Biochemist: The target is an HTH luxR-type domain-containing protein from unclassified Planctomycetota, possibly just one domain of it.

Target sequence: MVFSAKYWDYLKKCWHLTPREIQIAKLVCMGLDNSRIGKKTGISYNTVRAHLVNIFRKMGVKGKAGLILGFIEAIQKTKF

Starting antibody Fv: VH: QVQLVQSGAEVKKPGSSVKVSCKASGYTYISYRMHWVRQAPGQGLEWIGYIFLSNGNTEYNQKFKDKATITADESTNTAYMELSSLRSEDTAVYYCARSFGLDAYWGQGTLVTVSS VL: DIQMTQSPSTLSASVGDRVTITCSASSSVDVLHWYQQKPGKAPKLLIYTADKLQSGVPARFSGSGSGTEFTLTISSLQPDDFATYYCHQGKNGIWTFGQGTKVEVK

Predicted structure:
């Protein structure tokens, strides 16, 4: 499932995500696993994991489910 | 809509401690920091630190690391800030504030007065 | 650590004046906000992400800038605009405020 394009810059700013981090977060929201994310982005599986750890820390969540729920909540409560 | 309601004003003697509360109304589950900000009389805004209510993780301004302790009770959606070893210089209005998307919501402020 | 410096610290102005306040950051800022504060009140968000007007804020307020240099402008000062203004950044959850700019009656 993919959010509307208008939300990605907003979501990036909400948690001060880097360009790479929001790119990876998008692919998480599309349901890709870490291996597929690595192939799509041209980085190793372990580098994907490192980015995800940073994303989770910035968002205060424990995993991919928390990432997705946090994005949904931010979108639902905005007047975008 | 989110509202932040802080505990009432406190008058304290030097050397004592104070615990200020900040309760958020409305639903908020994840991904929000509750910040504490102080403003001494006639002065600017100073960031003290934050807590994630969801996991208790904190970060502090180095200036306040030994002065302030920030905690939370997720079940009541309430953050707390305890100030220790109070001095007259700690007299200020203390605000809680929370990011929500690109907005921030502010509590009404709590005046802590430290005097003999 | 990002340090934010506002200029001027105080400015005296008359109703109708164009007022310009600047905020300079020690390193690049991704999200810059402007707040207005009146005595006894919590800060009120005016401008978010450097140049976006918060709902309910009069159109005479505007913001501009990117990177390290940002500007808040009041095109025609009104009596309600005498207040203190703060720039704010929150990168990685670490909040930094400028020292504030007090706009007072000339």
């Amino acid at each position: 499932m993919v959010f509307s394009a208008k939300y990605w810059d907003y979501l990036k700013k909400c948690w001060h995500l880097t360009p790479r981090e929001i790119q990876i977060a998008k692919l998480v929201c599309m349901g890709l696993d870490n291996s597929r994310i690595g192939k799509k982005t041209g980085i190793s599986y372990n580098t994907v994991r490192a980015h995800l750890v940073n994303i989770f820390r910035k968002m205060g969540v424990k995993g991919k489910a928390g990432l997705i729920l946090g994005f949904i909540e931010a979108i639902q409560k905005t007047k975008f | 809509q989110v509202q932040l309601v802080q505990s009432g004003a406190e008058v304290k003697k030097p050397g004592s401690s104070v615990k200020v509360s900040c309760k958020a109304s409305g639903y908020t589950y994840i991904s929000y920091r509750m910040h504490w900000v102080r403003q001494a009389p006639g002065q600017g805004l100073e960031w003290i630190g934050y807590i994630f209510l969801s996991n208790g993780n904190t970060e502090y301004n180095q200036k306040f690391k030994d002065k302030a302790t920030i905690t939370a009770d997720e079940s009541t959606n309430t953050a707390y800030m305890e100030l220790s070893s109070l001095r007259s210089e700690d007299t200020a209005v203390y605000y809680c504030a929370r990011s929500f998307g690109l907005d921030a919501y502010w509590g009404q402020g709590t005046l802590v007065t430290v005097s003999s | 650590d990002i340090q934010m410096t506002q200029s001027p610290s105080t400015l005296s102005a008359s109703v109708g004046d164009r007022v310009t306040i600047t905020c300079s950051a020690s390193s690049s800022v991704d999200v810059l906000h402007w707040y207005q504060q009146k005595p006894g009140k919590a800060p009120k968000l005016l401008i978010y992400t450097a140049d976006k007007l918060q709902s309910g804020v009069p159109a005479r307020f505007s913001g501009s800038g990117s990177g390290t240099e940002f500007t808040l402008t009041i095109s025609s000062l009104q009596p309600d605009d005498f207040a203190t203004y703060y720039c704010h950044q929150g990168k990685n959850g670490i909040w930094t405020f400028g020292q504030g700019t007090k706009v007072e009656v000339k």

Structural biologist: All structures and binding outcomes here come from computed models of the complex, not from measurement.

Biochemist: Numbering each chain sequentially, the first trial is heavy I30R/F52A/L102G with light G90F. What do the original residues touch?

Structural biologist: Heavy Ile30 rests on target Leu69 and Gly70, Phe52 on Met59 and Gly60, and Leu102 on Tyr10 and Lys13. Light Gly90's backbone hydrogen-bonds to target His16. Predicted binding is far weaker, with no reliable pose. Changing three hydrophobic contacts at once may remove too much packing.

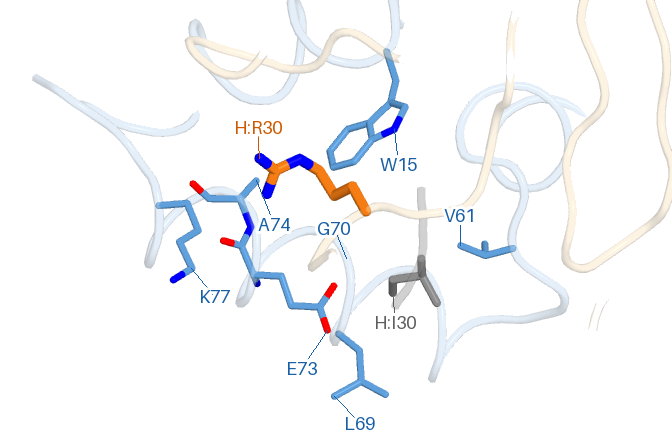
Heavy I30R near target Leu69, Gly70 and Glu73, with the old side chain gray, the new one orange and target residues blue. These views use one predicted model apiece and draw its polar contacts as dashes; the description keeps to bonds found in a majority of the models.

Biochemist: What about heavy I30L/N55R/F100L/L102V?

Structural biologist: Besides Ile30 and Leu102, this changes Asn55, which grazes target Gly60, and Phe100, which lies against target Lys77. Computed binding goes down, and the pose is uncertain. Three substitutions stay hydrophobic, so shape may matter, though the added arginine could also be responsible.

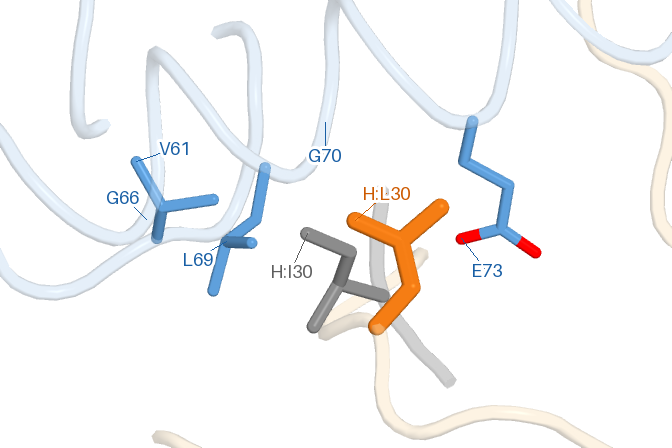
Heavy I30L beside target Leu69, Gly70 and Glu73.

Biochemist: And light V31I alone?

Structural biologist: Light Val31 sits against target Lys13 and His16. The variant is predicted to bind more weakly. Its placement is unreliable, but the cost of one extra methylene suggests a snug site.

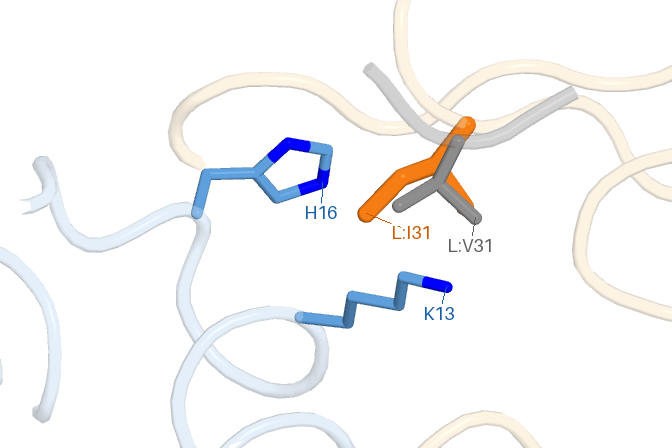
Light V31I with target Lys13 and His16.

Biochemist: What does heavy F52A do by itself?

Structural biologist: It removes the ring covering target Met59 and Gly60. Predicted affinity decreases sharply, and no dependable pose emerges. A methyl group probably cannot replace that broad surface against the target's backbone. This loss alone could account for the first trial.

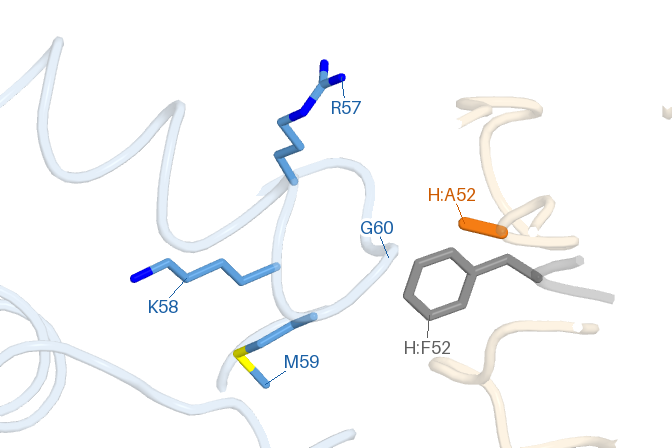
Heavy F52A facing target Lys58, Met59 and Gly60.

Biochemist: Next is heavy Y105R with light S55Q.

Structural biologist: Neither heavy Tyr105 nor light Ser55 touches the target consistently. The pair is expected to be a stronger binder and becomes the running best. The new residues make no stable contact either. Elsewhere, heavy Phe100 gains target Trp15 and Ala74, and light Lys91 gains His16. Heavy Tyr27 and Tyr29 lose backbone hydrogen bonds to target Lys77 and Glu73, and heavy Ile30 leaves Gly70. The effect seems indirect, perhaps through loop positioning, and neither substitution can be credited alone.

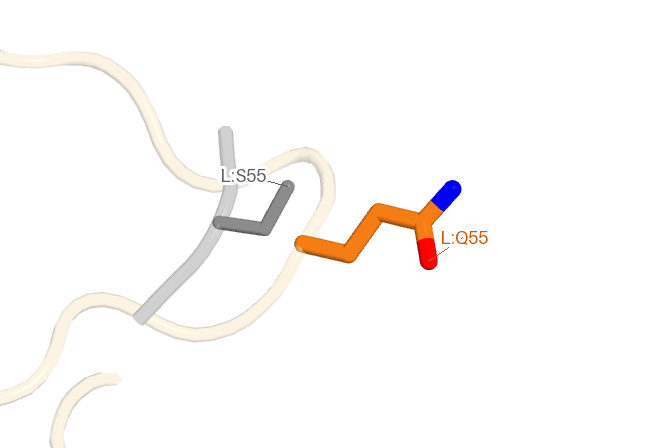
Light S55Q, with no target residue near enough to draw.

Biochemist: On that design, how does heavy Y27W/Y29L fare?

Structural biologist: Tyr27 skims target Glu73, while Tyr29 lies on Gly70 and Glu73. Predicted binding is weaker. Trp27 has no lasting contact and Leu29 only brushes Glu73. Heavy Thr28 gains a hydrogen bond to target Glu73, and heavy Ile30 and Phe100 reach Gly70, but these apparently do not compensate. Leucine may cover this helix less well than a ring.

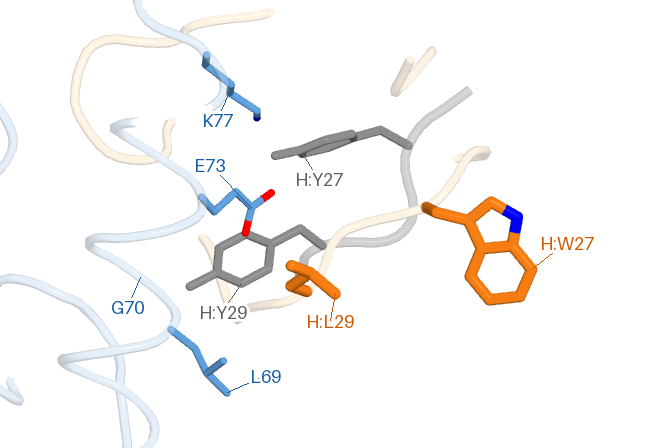
Heavy Y27W/Y29L near target Gly70, Glu73 and Lys77.

Biochemist: What about light K91N?

Structural biologist: Light Lys91 leans on target His16. Predicted affinity is essentially unchanged, so the running best stays. Asn91 keeps the packing and adds a hydrogen bond to His16, which may merely repay the cost of shedding water.

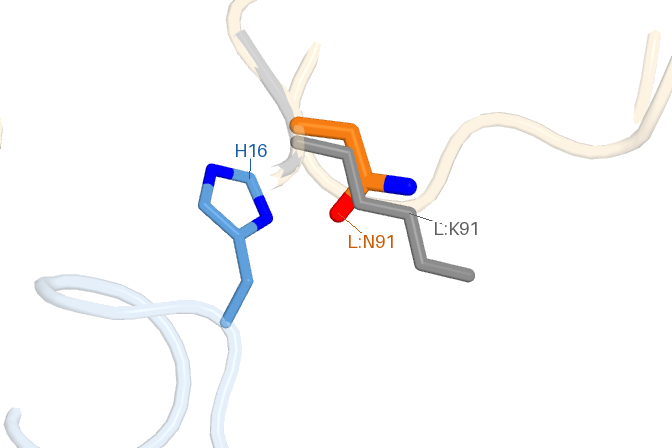
Light K91N next to target His16.

Biochemist: Then heavy Y27W/S31Y/R33D/F100L?

Structural biologist: Tyr27 grazes target Glu73, Ser31 the Met59 to Val61 stretch, and Arg33 Lys58. Phe100 nestles among target Trp15, Glu73, Ala74 and Lys77. Computed binding goes down steeply, with no trustworthy pose. Losing the Phe100 ring is a plausible cause, as are the bulk at 31 and the charge reversal at 33.

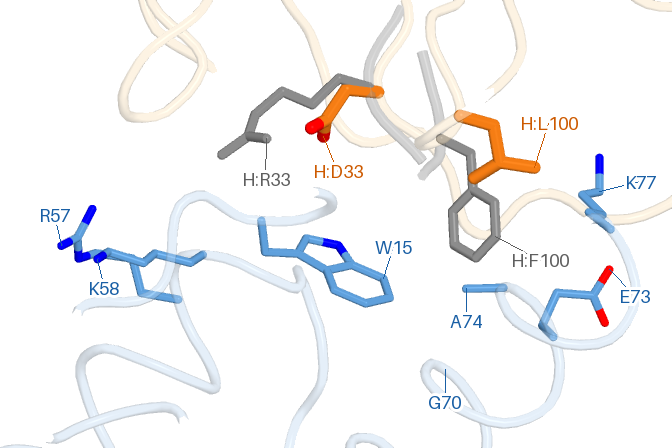
Heavy R33D/F100L, overlaid on the earlier design's pose, near target Trp15, Lys58, Ala74 and Lys77.

Biochemist: How about heavy Y29F/R33A with light G90Y/N92S?

Structural biologist: Heavy Tyr29 covers target Gly70 and Glu73, and Arg33 brushes Lys58. Light Gly90 bonds through its backbone to target His16, and Asn92 lightly touches His16 and Lys58. This is expected to be a much weaker binder, and its position is unresolved. Tyrosine may not fit where glycine sat, though the group hides individual effects.

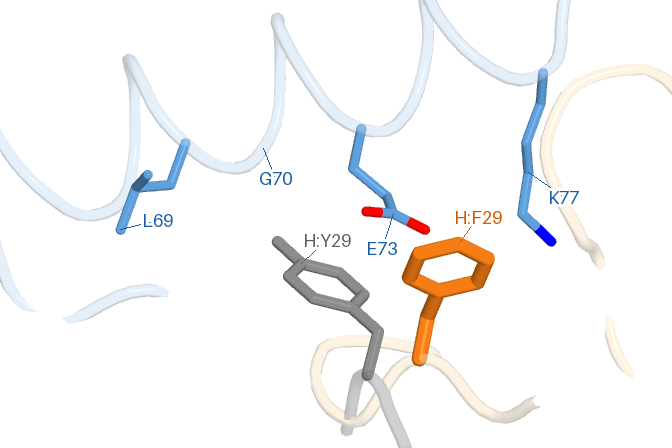
Heavy Y29F, overlaid on the earlier design's pose, beside target Gly70 and Glu73.

Biochemist: And heavy Y27M/F100Y/G101A with light D30S?

Structural biologist: Heavy Tyr27 skims target Glu73, Phe100 occupies the Trp15 patch, and Gly101 just reaches Cys14. Light Asp30 hydrogen-bonds to target His16. Predicted affinity decreases greatly, and no pose is convincing. An added hydroxyl and methyl could crowd heavy CDR3, but that is only an inference.

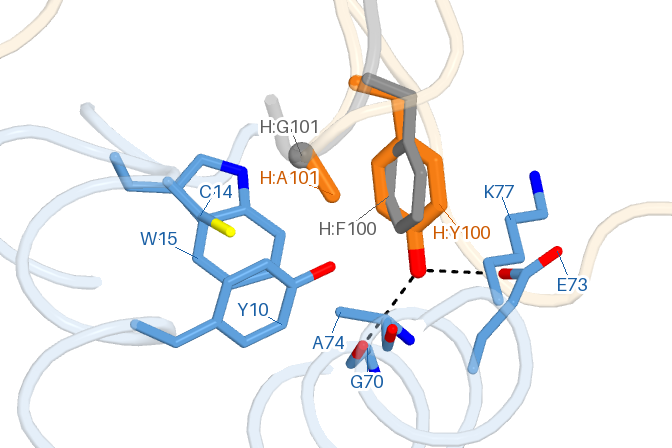
Heavy F100Y/G101A near target Cys14, Trp15 and Ala74.

Biochemist: What happens with heavy Y29D/S54A/G101D and light T49A?

Structural biologist: Heavy Tyr29 rests on target Gly70 and Glu73, Ser54 hydrogen-bonds to the Gly60 backbone, and Gly101 grazes Cys14. Light Thr49 brushes target Lys13. The variant is predicted to bind more weakly, without a settled pose. Alanine lacks serine's hydroxyl, and Asp29 might repel target Glu73.

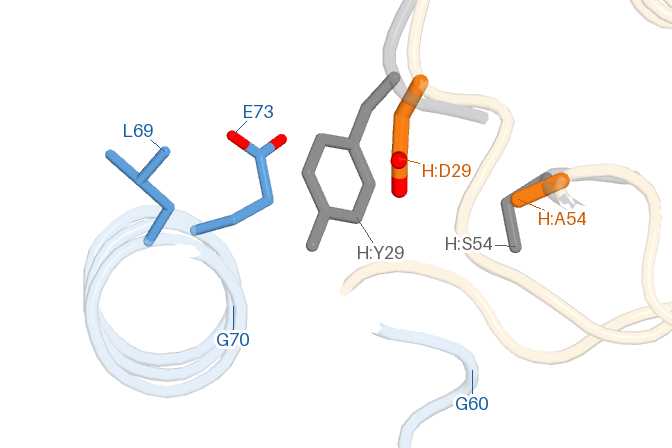
Heavy Y29D/S54A, overlaid on the earlier design's pose, with target Gly60, Gly70 and Glu73.

Biochemist: Now heavy Y27Q alone.

Structural biologist: Tyr27 has only its glancing contact with target Glu73. Computed binding goes up substantially, making this the running best. Gln27 has no consistent contact, but heavy Ile30 now packs against target Leu69 and Glu73 and forms a backbone hydrogen bond to Glu73. Replacing the ring with glutamine may let heavy CDR1 settle against the helix.

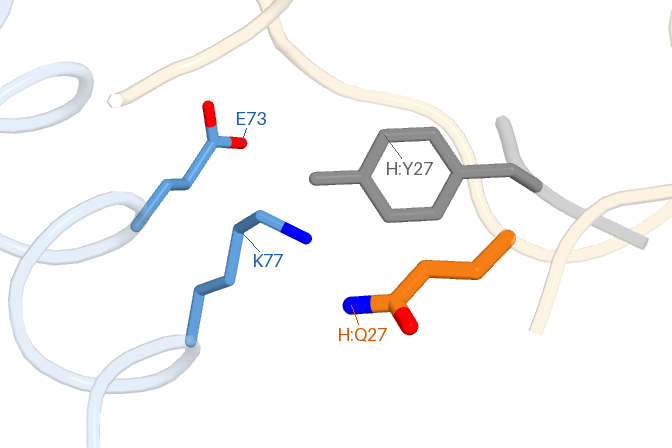
Heavy Y27Q with target Glu73 and Lys77.

Biochemist: From there, what about heavy F100K/G101F with light V31W/G90T?

Structural biologist: Heavy Phe100 contacts target Trp15, Glu73 and Ala74, and Gly101 skims Cys14. Light Val31 meets target Lys13 and His16, and Gly90 bonds to His16. Predicted binding is far weaker, and the complex has no reliable arrangement. Putting a charge in a largely hydrophobic patch while enlarging three small residues probably spoils the fit.

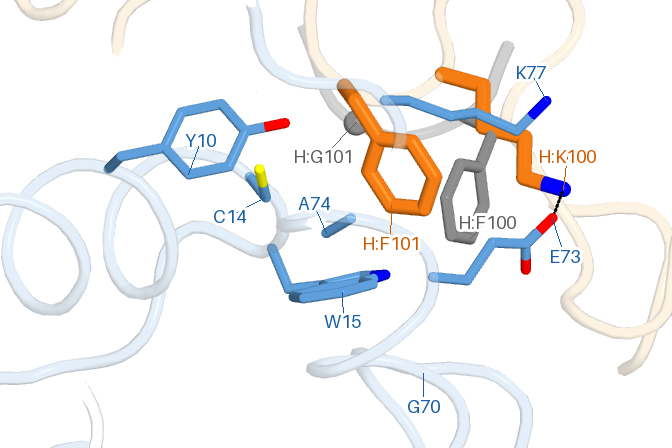
Heavy F100K/G101F near target Tyr10, Cys14, Trp15 and Ala74.

Biochemist: And heavy I30V with light D30V?

Structural biologist: Heavy Ile30 holds target Leu69 and Glu73, and light Asp30 hydrogen-bonds to His16. Computed binding stays about level, so neither is kept. Heavy Val30 preserves the packing and backbone bond. Light Val30 and Thr49 now pack against target Lys13, while light positions 30 and 90 lose their bonds to His16. The gains and losses may cancel.

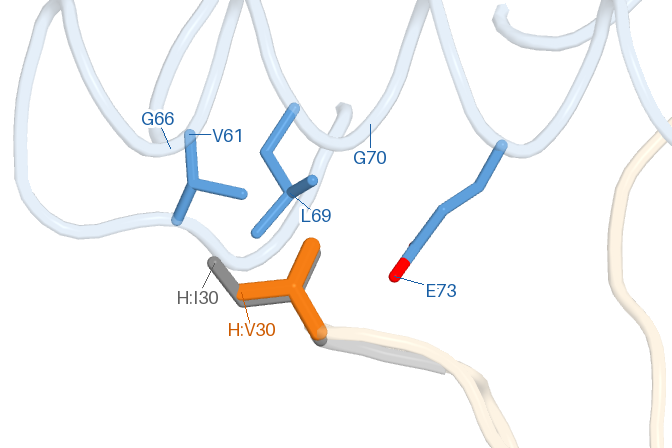
Heavy I30V beside target Leu69 and Glu73.

Biochemist: What does light Y48Q/G90S/K91N/N92D do?

Structural biologist: Framework Tyr48 makes no regular contact. Gly90 bonds to target His16, Lys91 packs there, and Asn92 grazes His16 and Lys58. Predicted affinity increases, and this becomes the running best. Asp92 forms a salt bridge with target Arg57 and packs against His16 and Lys58, while Asn91 packs against His16 and hydrogen-bonds to it. Gln48 and Ser90 have no stable contact. Light Asp30 trades its His16 bond for packing on target Lys13, and light Val31 leaves His16. An acid suits this basic patch, and K91N alone was neutral earlier, so Asp92 is a plausible contributor, though it is never isolated.

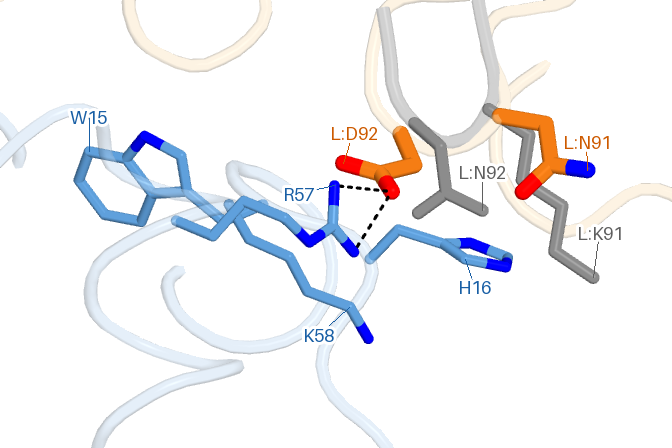
Light K91N/N92D with target His16, Arg57 and Lys58.

Biochemist: Which design is best overall?

Structural biologist: That one, carrying heavy Y27Q/Y105R and light Y48Q/S55Q/G90S/K91N/N92D. It is predicted to bind far more tightly than the start, with a confidently modelled interface.

Final sequence: VH: QVQLVQSGAEVKKPGSSVKVSCKASGQTYISYRMHWVRQAPGQGLEWIGYIFLSNGNTEYNQKFKDKATITADESTNTAYMELSSLRSEDTAVYYCARSFGLDARWGQGTLVTVSS VL: DIQMTQSPSTLSASVGDRVTITCSASSSVDVLHWYQQKPGKAPKLLIQTADKLQQGVPARFSGSGSGTEFTLTISSLQPDDFATYYCHQSNDGIWTFGQGTKVEVK

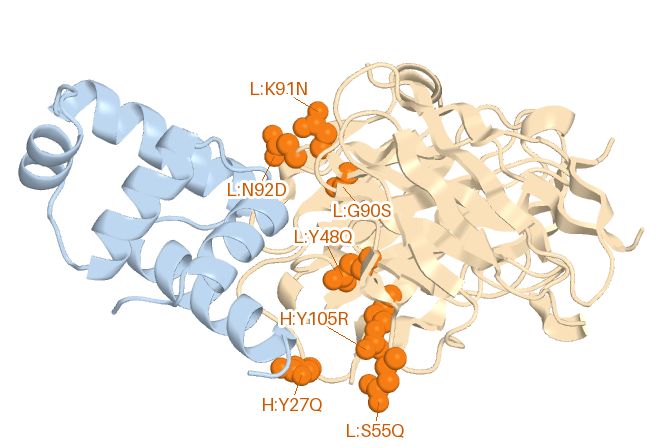
The whole final complex, with the target pale blue, the binder pale orange and side chains that differ from the start as orange spheres.

Biochemist: So what does this target want from a binder?

Structural biologist: The predictions favor hydrophobic packing supported by polar contacts. On the heavy chain, that means the Phe52 ring over target Met59 and Gly60, Phe100 among Trp15, Glu73, Ala74 and Lys77, and Leu102 against Tyr10, Lys13 and Cys14. Of these, only Phe52 is tested alone. Heavy position 30 suits isoleucine, or apparently valine, against target Leu69 and Glu73, with Tyr29 alongside and glutamine preferred to tyrosine at 27.

Heavy Ser31, Arg33 and Ser54 supply hydrogen bonds to the target's backbone from Lys58 to Gly60. Acids pair with the target's basic residues: light Asp92 with Arg57, and heavy Asp103 with Lys77, although heavy Arg98 puts a like charge nearby. Light Asn91 offers target His16 a polar partner, and light Val31 fits against Lys13.

The models argue against cutting heavy Phe52 down to alanine or enlarging light Val31. Less certainly, because the evidence comes from grouped substitutions, they also disfavor replacing heavy Phe100, shrinking heavy Leu102, enlarging heavy Gly101 or putting an aromatic ring at light position 90.